The target was a bacterial protein containing an AraC effector-binding domain. Its site was built from helices, a few strands and the loops between them, and the starting minibinder met it with three helices and a phenylalanine-rich tail. Every structure and binding outcome described here came from computer prediction, and none was measured.

Target sequence: MKPIQREEFTVRGLSVRTTNRAETQPETAIIPGLWQEFGRVCGNCAEPVRVYGVYSDYDSDIHGEFAVTAALPGDFPHPGAREVTIPAGTYLSFEGSGPCPATVIALWQKVWEYFARGNAPARTYRCDFEEYTGRESVAIFIGITNGKEENA

Starting binder: SKKEKALRSLKKEIKKLEKELKKDPDDEKIKAALRMAKRSYKYISNNDDYEFNFKFFYFNFFFFL

The predicted pose of the binder on its target:
């Protein structure tokens, strides 16, 4: 993993609001249905070059509500489509290659392990995202603070 | 095939997660990851036309217990 500066960009897709608690319970988890509907819409289109999973609009931290958006960098032809802006900033990137979804599941474990250490940078809880750039290429970007002069 | 490769990779990940869960049976993040991996395995196994560029589950695990 390594720190990286990203410029602001926008994506378009389907969003839900949820909590980590809800997602650990099968009867309340809604992220799987989000991706199922995303795939249904995209299955009638050309294969996308990039796909995003965006975690944004946090009420607080890991204990609060947040939005999850399954998205494309261009148009998403669905009446419920939402545009989400991924802010410019410093992100800690975790990259993986190999068949998904196993690869992205393994990457999240690396994220959890890294931030469980006592010396990890503070997370912003503004925006975190997954960037899929091929069938076996994925990265996770975790928003981090980078010097304390800016108000997030 | 790409399907078979993805299923083999998931089976390996499931076994790894099961081993990790035996070490700490109360780890809610590992439980959730294991449930996701098993659901994905079943879904992909039952779908001959499924392409992996549209994964149907992406979970946010931003809590630290």
């Amino acid at each position: 993993m390594k720190p990286i500066q990203r410029e602001e960009f926008t994506v378009r897709g389907l969003s839900v609001r949820t909590t980590n608690r809800a997602e650990t319970q099968p009867e309340t988890a809604i992220i799987p249905g989000l991706w199922q509907e995303f795939g249904r819409v995209c299955g009638n289109c050309a294969e996308p070059v990039r796909v995003y999973g965006v975690y944004s609009d946090y009420d607080s931290d890991i204990h609060g509500e947040f939005a999850v958006t399954a998205a494309l960098p261009g148009d998403f032809p669905h009446p419920g489509a939402r545009e989400v802006t991924i802010p410019a900033g410093t992100y800690l990137s975790f990259e993986g290659s190999g068949p998904c979804p196993a690869t992205v599941i393994a990457l999240w474990q690396k994220v959890w392990e890294y931030f469980a250490r006592g010396n990890a940078p503070a997370r912003t809880y503004r925006c975190d995202f997954e960037e899929y750039t091929g069938r076996e290429s994925v990265a996770i970007f975790i928003g981090i603070t980078n010097g304390k002069e800016e108000n997030a | 095939s790409k399907k078979e490769k993805a299923l083999r990779s998931l089976k390996k990940e499931i076994k790894k997660l099961e081993k990790e869960l035996k070490k700490d049976p109360d780890d809610e993040k590992i439980k959730a990851a294991l449930r996701m991996a098993k659901r994905s395995y079943k879904y992909i196994s039952n779908n001959d036309d499924y392409e992996f560029n549209f994964k149907f589950f992406y979970f946010n695990f931003f809590f630290f217990l």

Round 1 brought E51L, Y58F, F61L and F64I, after which predicted affinity was lower. Binder residue 64 gave up the target's Trp112, and residue 58 loosened against target Trp35. Binder Leu61 found target Asn20, Tyr58 and Trp108 in the shifted pose, apparently without making up the difference.

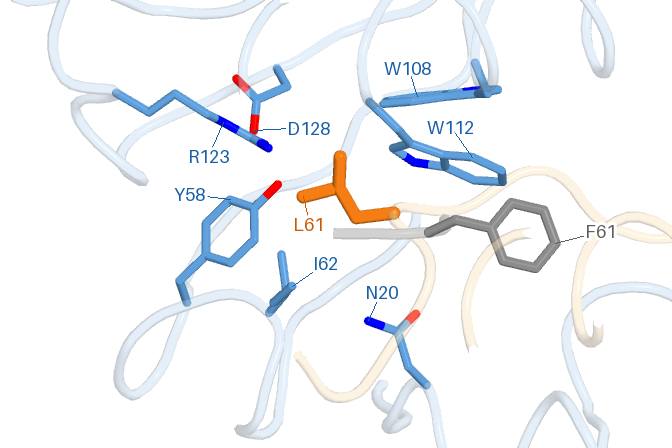
F61L near target Asn20, Tyr58 and Trp108, with the old side chain gray, the new one orange and target residues blue. Each close-up shows one of several predicted models, with close polar atoms joined by dashes; the text counts only contacts that most of the models share.

Round 2 combined A32I, R39G, S40Q and N53A, and modelled binding worsened sharply. Binder Ile32 and Gln40 settled against target Thr24 and Pro101, while residue 53 lost target Glu47. Glycine at binder position 39 may have weakened the second helix, but no swap could be blamed individually.

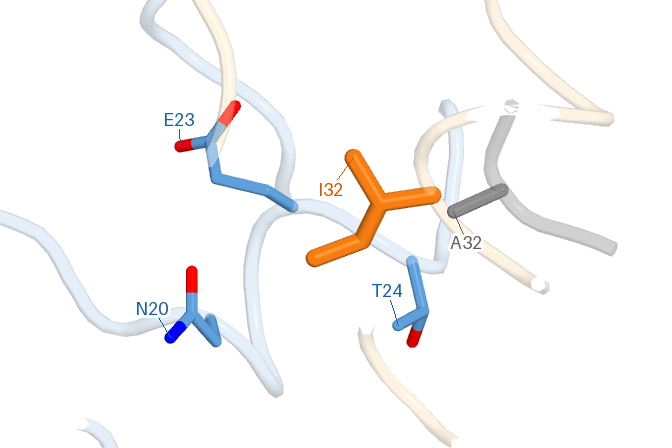
A32I beside target Asn20, Glu23 and Thr24.

According to the prediction, round 3's lone swap, F64D, decreased binding. The binder's phenylalanine had rested on target Trp112; the aspartate instead met target Ile62 and formed a salt bridge with Arg123. The pose moved, and binder Glu13 lost its hold on target Ile105, Ala106 and Gln109. An ion pair seemed a poor exchange for aromatic packing.

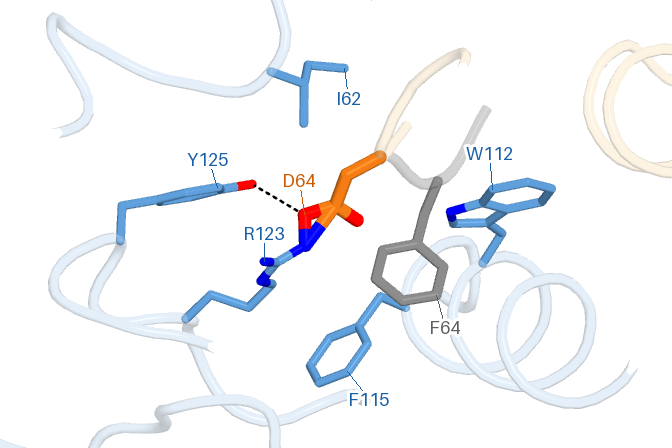
F64D with target Ile62, Trp112 and Arg123, the old binder overlaid on the new pose.

Round 4 set L17A, R39W, F52Y and N60E against the current lead, and the computed outcome was negative. None of these binder positions had a firm target contact before or after. The cost may have been indirect, since the binder shifted and its first helix lost contacts with target Pro99, Ile105 and Gln109.

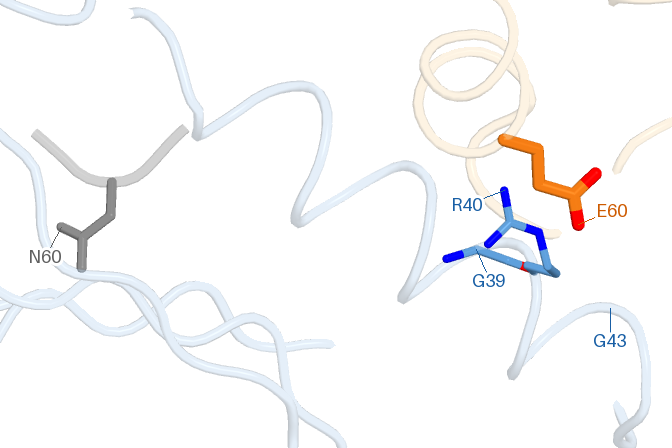
N60E near target Gly39, Arg40 and Gly43, the old binder overlaid on the new pose.

For R39P, in round 5, the predicted effect was roughly neutral, and the current lead stayed. Binder Arg39 had only grazed target Pro32, and proline made no lasting contact. Although the pose shifted, even this helix breaker was tolerated, suggesting that the arginine contributed little.

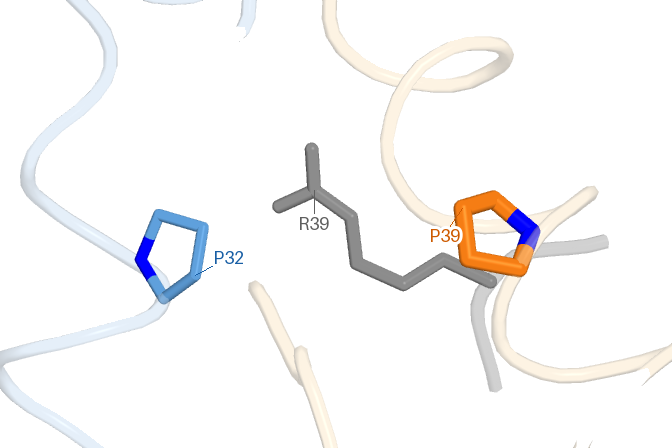
R39P beside target Pro32.

Round 6 tried S9T, E13K, R39N and F64Y, and the predicted verdict was a heavy loss. The variant could not be placed reliably, so its contacts were unknown. Binder Ser9, Glu13 and Phe64 had all engaged the target, at Pro99, the Ile105 helix and Trp112 respectively, leaving several possible causes.

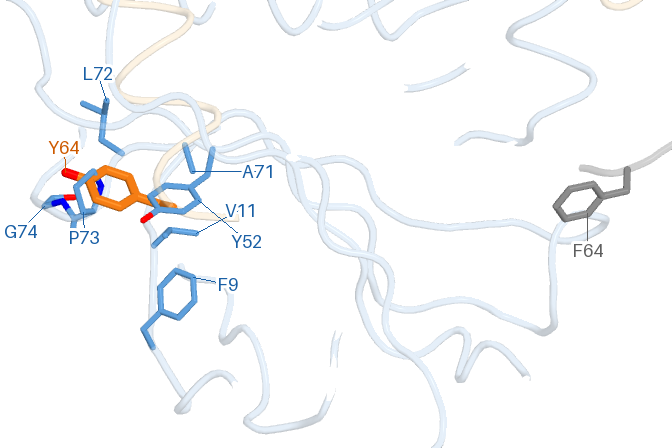
F64Y with target Phe9, Val11 and Tyr52, the variant overlaid on the earlier design's pose.

After F61H in round 7, predicted affinity fell. Binder Phe61 had lacked a stable partner, whereas histidine lay against target Trp35 and hydrogen-bonded to Glu130 and Tyr132. The contacts did not explain the result, though burying polar groups can cost more than their hydrogen bonds return.

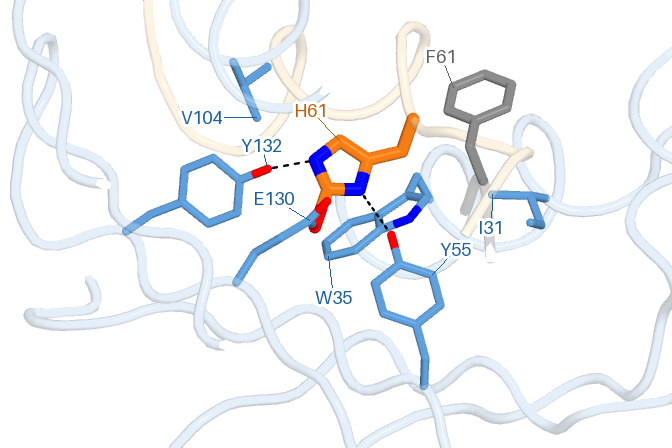
F61H among target Trp35, Glu130 and Tyr132, the old binder overlaid on the new pose.

Round 8 concerned K2I, F54A, F56M and F62M, with which modelled binding worsened. Binder Ile2 removed a like-charge clash with target Arg135. However, residue 54 left target Cys42 and Pro48, and residue 62 moved from target Tyr55 and Trp108 to Glu23 and Thr24. Losing those aromatic contacts plausibly outweighed any electrostatic relief.

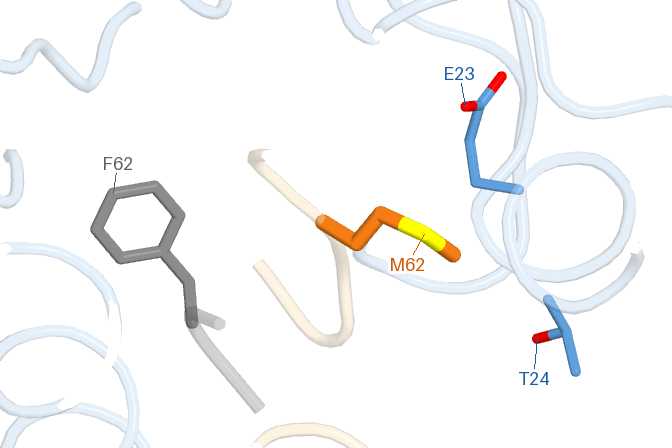
F62M beside target Glu23 and Thr24, the old binder overlaid on the new pose.

In round 9, I44A alone was predicted to decrease binding. Binder Ile44 had just brushed target Pro101, and alanine fell short of it. The pose shifted, separating binder Arg35 from target Pro26 and binder Phe54 from target Pro48, so the isoleucine may have helped brace the binder.

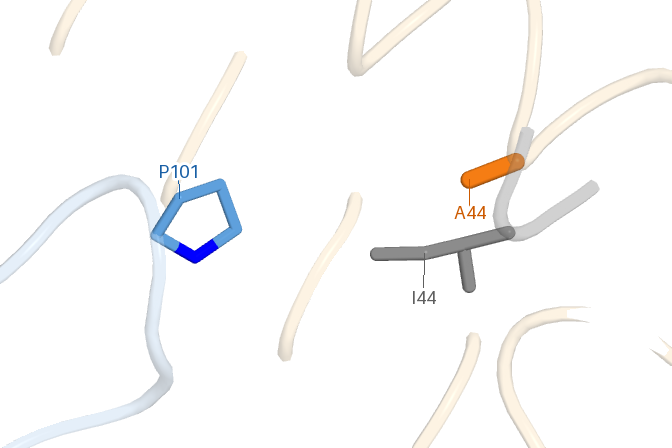
I44A near target Pro101.

Compared with the current lead, round 10's L10F, K29E, F54E and K55R computed as strongly negative. Binder residue 10 kept target Pro101 but lost Ala102, and Glu54 abandoned target Cys42 and Pro48. Binder Glu29 lay against target Glu113 and binder Arg55 near target Arg135, both probably repulsive pairings.

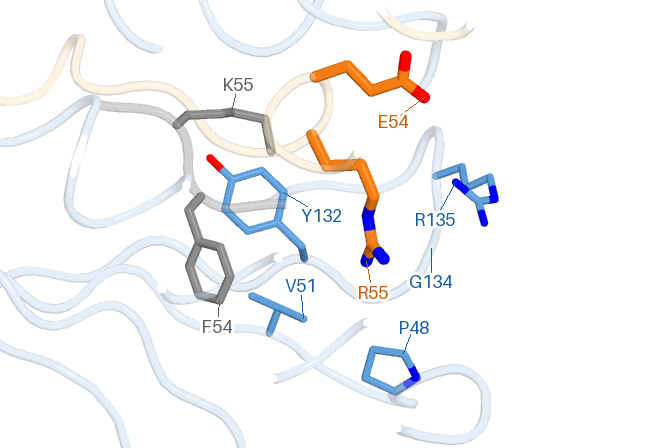
F54E and K55R near target Pro48, Val51 and Arg135, the old binder overlaid on the new pose.

Round 11 entered K2R, A6S, F54L and F61Y, with an unfavorable predicted effect. Binder Ser6 hydrogen-bonded to the backbone of target Cys100, and Tyr61 reached target Ile31. But binder Arg2 preserved the like-charge clash, and Leu54 left target Cys42 and Pro48 for Gly134, hinting that hydrophobicity alone was insufficient there.

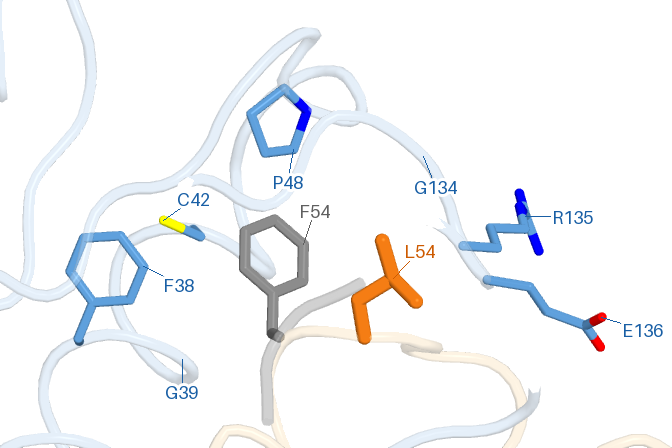
F54L with target Cys42, Pro48 and Gly134.

Round 12 tried S9A, Y58F, N60S and L65P, and the predicted verdict was a gain; all four were carried forward. Binder Ala9 stayed on target Pro99, and Ser60 still lacked a partner. Without its hydroxyl, binder residue 58 extended from target Trp35 to Phe38, Val51 and Tyr132, a largely nonpolar pocket. Binder Pro65 lay against target Tyr55 and Phe66, where leucine had found no hold; proline rings often pack well on aromatics. Credit could not be divided, and Y58F had also been in round 1's unsuccessful set.

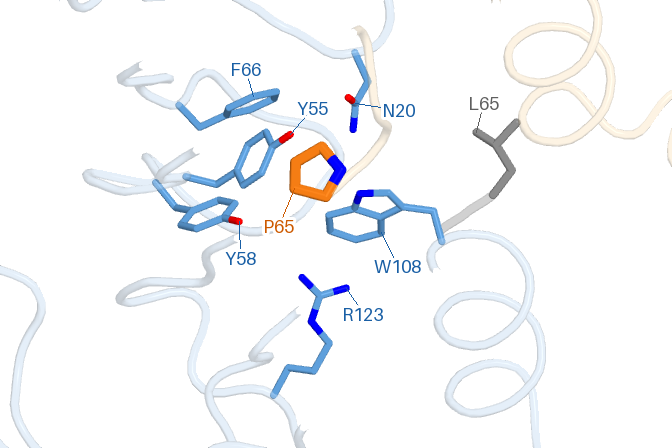
L65P near target Tyr55, Phe66 and Trp108, the old binder overlaid on the new pose.

After F64D was made on this new lead in round 13, predicted affinity was far lower. Binder Phe64 had been touching target Asn20, Thr24 and Trp112, with a backbone hydrogen bond to the tryptophan. Aspartate kept only glancing contacts, and the pose slipped. As in round 3, the ring appeared to anchor the tail.

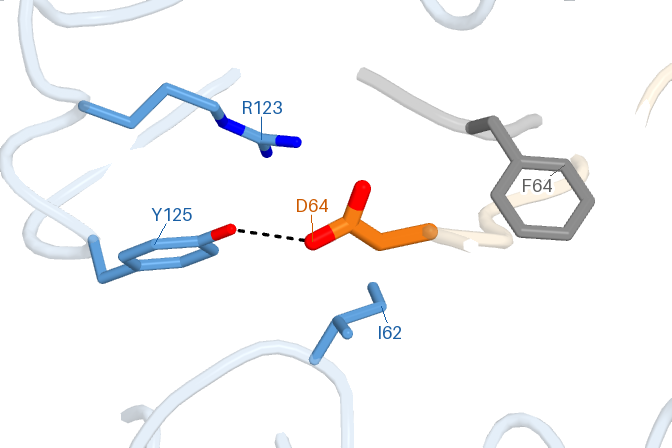
F64D near target Ile62, Arg123 and Tyr125, the old binder overlaid on the new pose.

Round 14 concerned A33L alone; modelled binding improved, and the swap was kept. In the binder's second helix, alanine had reached only target Trp112, while leucine also covered Ile105 and Gln109, presumably filling spare room along that helix. Elsewhere, binder Phe54 gained target Ala46 and binder Phe59 gained target Gly39 and Arg40, although binder Glu13 lost its hydrogen bond to target Gln109.

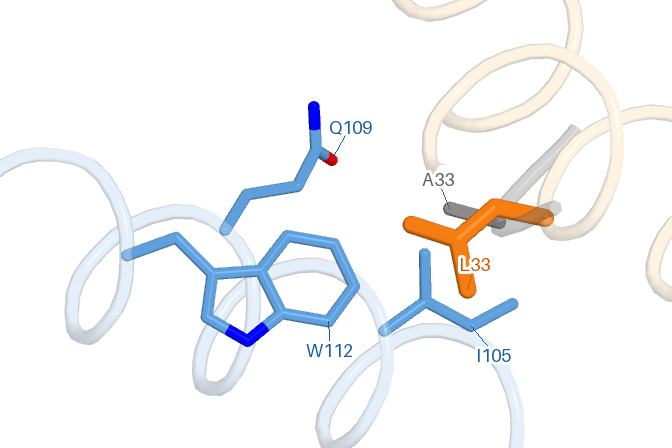
A33L against target Ile105, Gln109 and Trp112.

According to the prediction, round 15's L10A, E20W, I44A and E51R greatly decreased binding. Binder Trp20 gained packing on target Gln109 and Glu113, but Ala10 lost target Pro101 and scarcely reached Ala102. I44A had already been costly alone, and as the pose shifted, binder Leu33 and Phe54 both shed contacts.

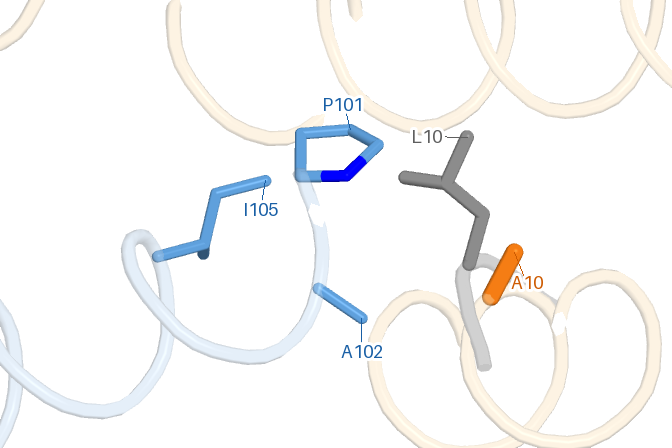
L10A near target Pro101, Ala102 and Ile105.

Round 16 set K5R, E13L, F54P and F62P against the current lead, with a negative computed outcome. Binder Arg5 kept the salt bridge to target Glu136, Leu13 stayed on target Ile105, and Pro62 moved to target Tyr55 and Phe66. The conspicuous loss was at binder position 54, where phenylalanine had spanned the target from Cys42 to Pro48 and proline merely skimmed Val51.

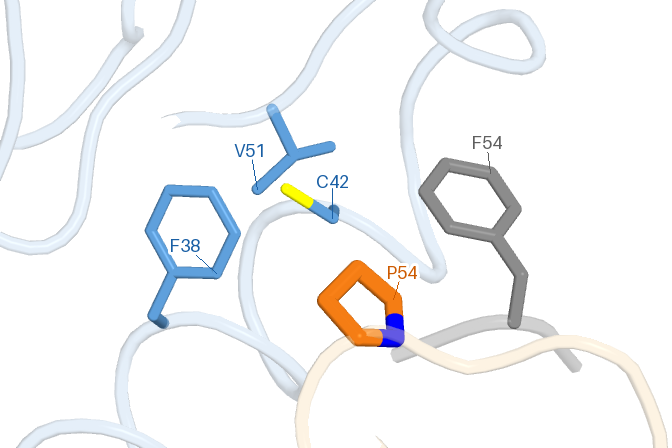
F54P near target Phe38, Cys42 and Val51, the old binder overlaid on the new pose.

For K5R, F61L, F63P and F64D, in round 17, the predicted effect was very unfavorable. Binder Arg5 again held target Glu136, but the overall pose was different. Binder residue 61 left target Trp35, Cys100 and Tyr132, residue 63 left the pocket around target Val104 and Trp108, and residue 64 left target Trp112. Removing three rings probably unmoored the tail, with proline also lacking a backbone hydrogen-bond donor.

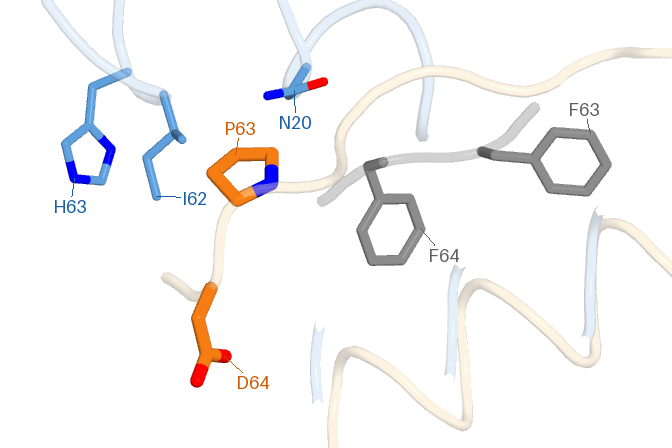
F63P and F64D near target Asn20, Ile62 and His63, the old binder overlaid on the new pose.

Round 18 tried K5Y, L10W, E20Q and F64S, and the predicted verdict was a large loss. In a different pose, binder Gln20 hydrogen-bonded to target Gln109, and Trp10 traded target Ala102 for Ile105. Binder Tyr5 forfeited target Pro99 and the Glu136 salt bridge, while Ser64 left target Trp112 for Ile62. Either loss could have contributed.

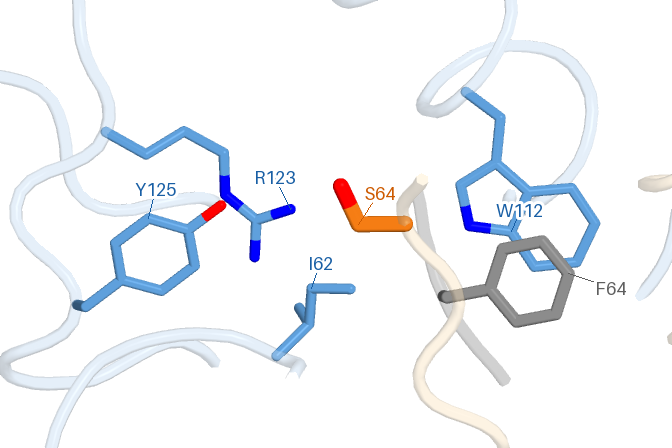
F64S near target Ile62, Trp112 and Arg123, the old binder overlaid on the new pose.

The best design was therefore that of round 14, carrying S9A, A33L, Y58F, N60S and L65P. It was predicted to bind far better than the start, with a confidently modelled interface.

Final binder: SKKEKALRALKKEIKKLEKELKKDPDDEKIKALLRMAKRSYKYISNNDDYEFNFKFFFFSFFFFP

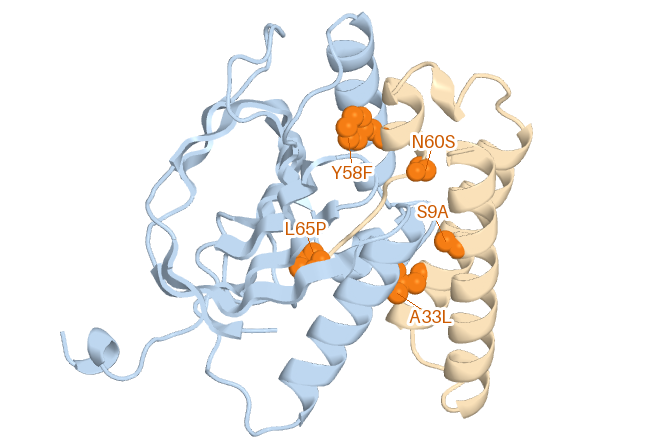
The final complex, with the target pale blue, the binder pale orange and side chains that differ from the start shown as orange spheres.

Overall, the predictions favored a binder that laid nonpolar side chains across the target's aromatic and proline-rich surfaces. The firmest evidence, from single swaps, supported leucine over alanine at binder position 33, against target Ile105, Gln109 and Trp112; phenylalanine at 64, on target Trp112; phenylalanine over histidine at 61, finally beside target Trp35 and Tyr132; and isoleucine over alanine at 44.

Grouped swaps gave more tentative support to binder Phe54 on the target's Cys42 to Pro48 stretch, Phe58 by target Trp35 and Phe38, Phe63 by target Val104 and Trp108, and Pro65 on target Tyr55 and Phe66. In the binder's first helix, the favored design had leucine at 10, on target Pro101 and Ala102, and a positive charge at 5, facing target Glu136.

The predictions argued against replacing the binder's anchoring rings with small or charged residues and, less certainly, against resizing its Leu10 or adding like-charge pairs. Extra hydrogen bonds and salt bridges were no guarantee of better predicted binding, least of all when they came at the expense of nonpolar packing.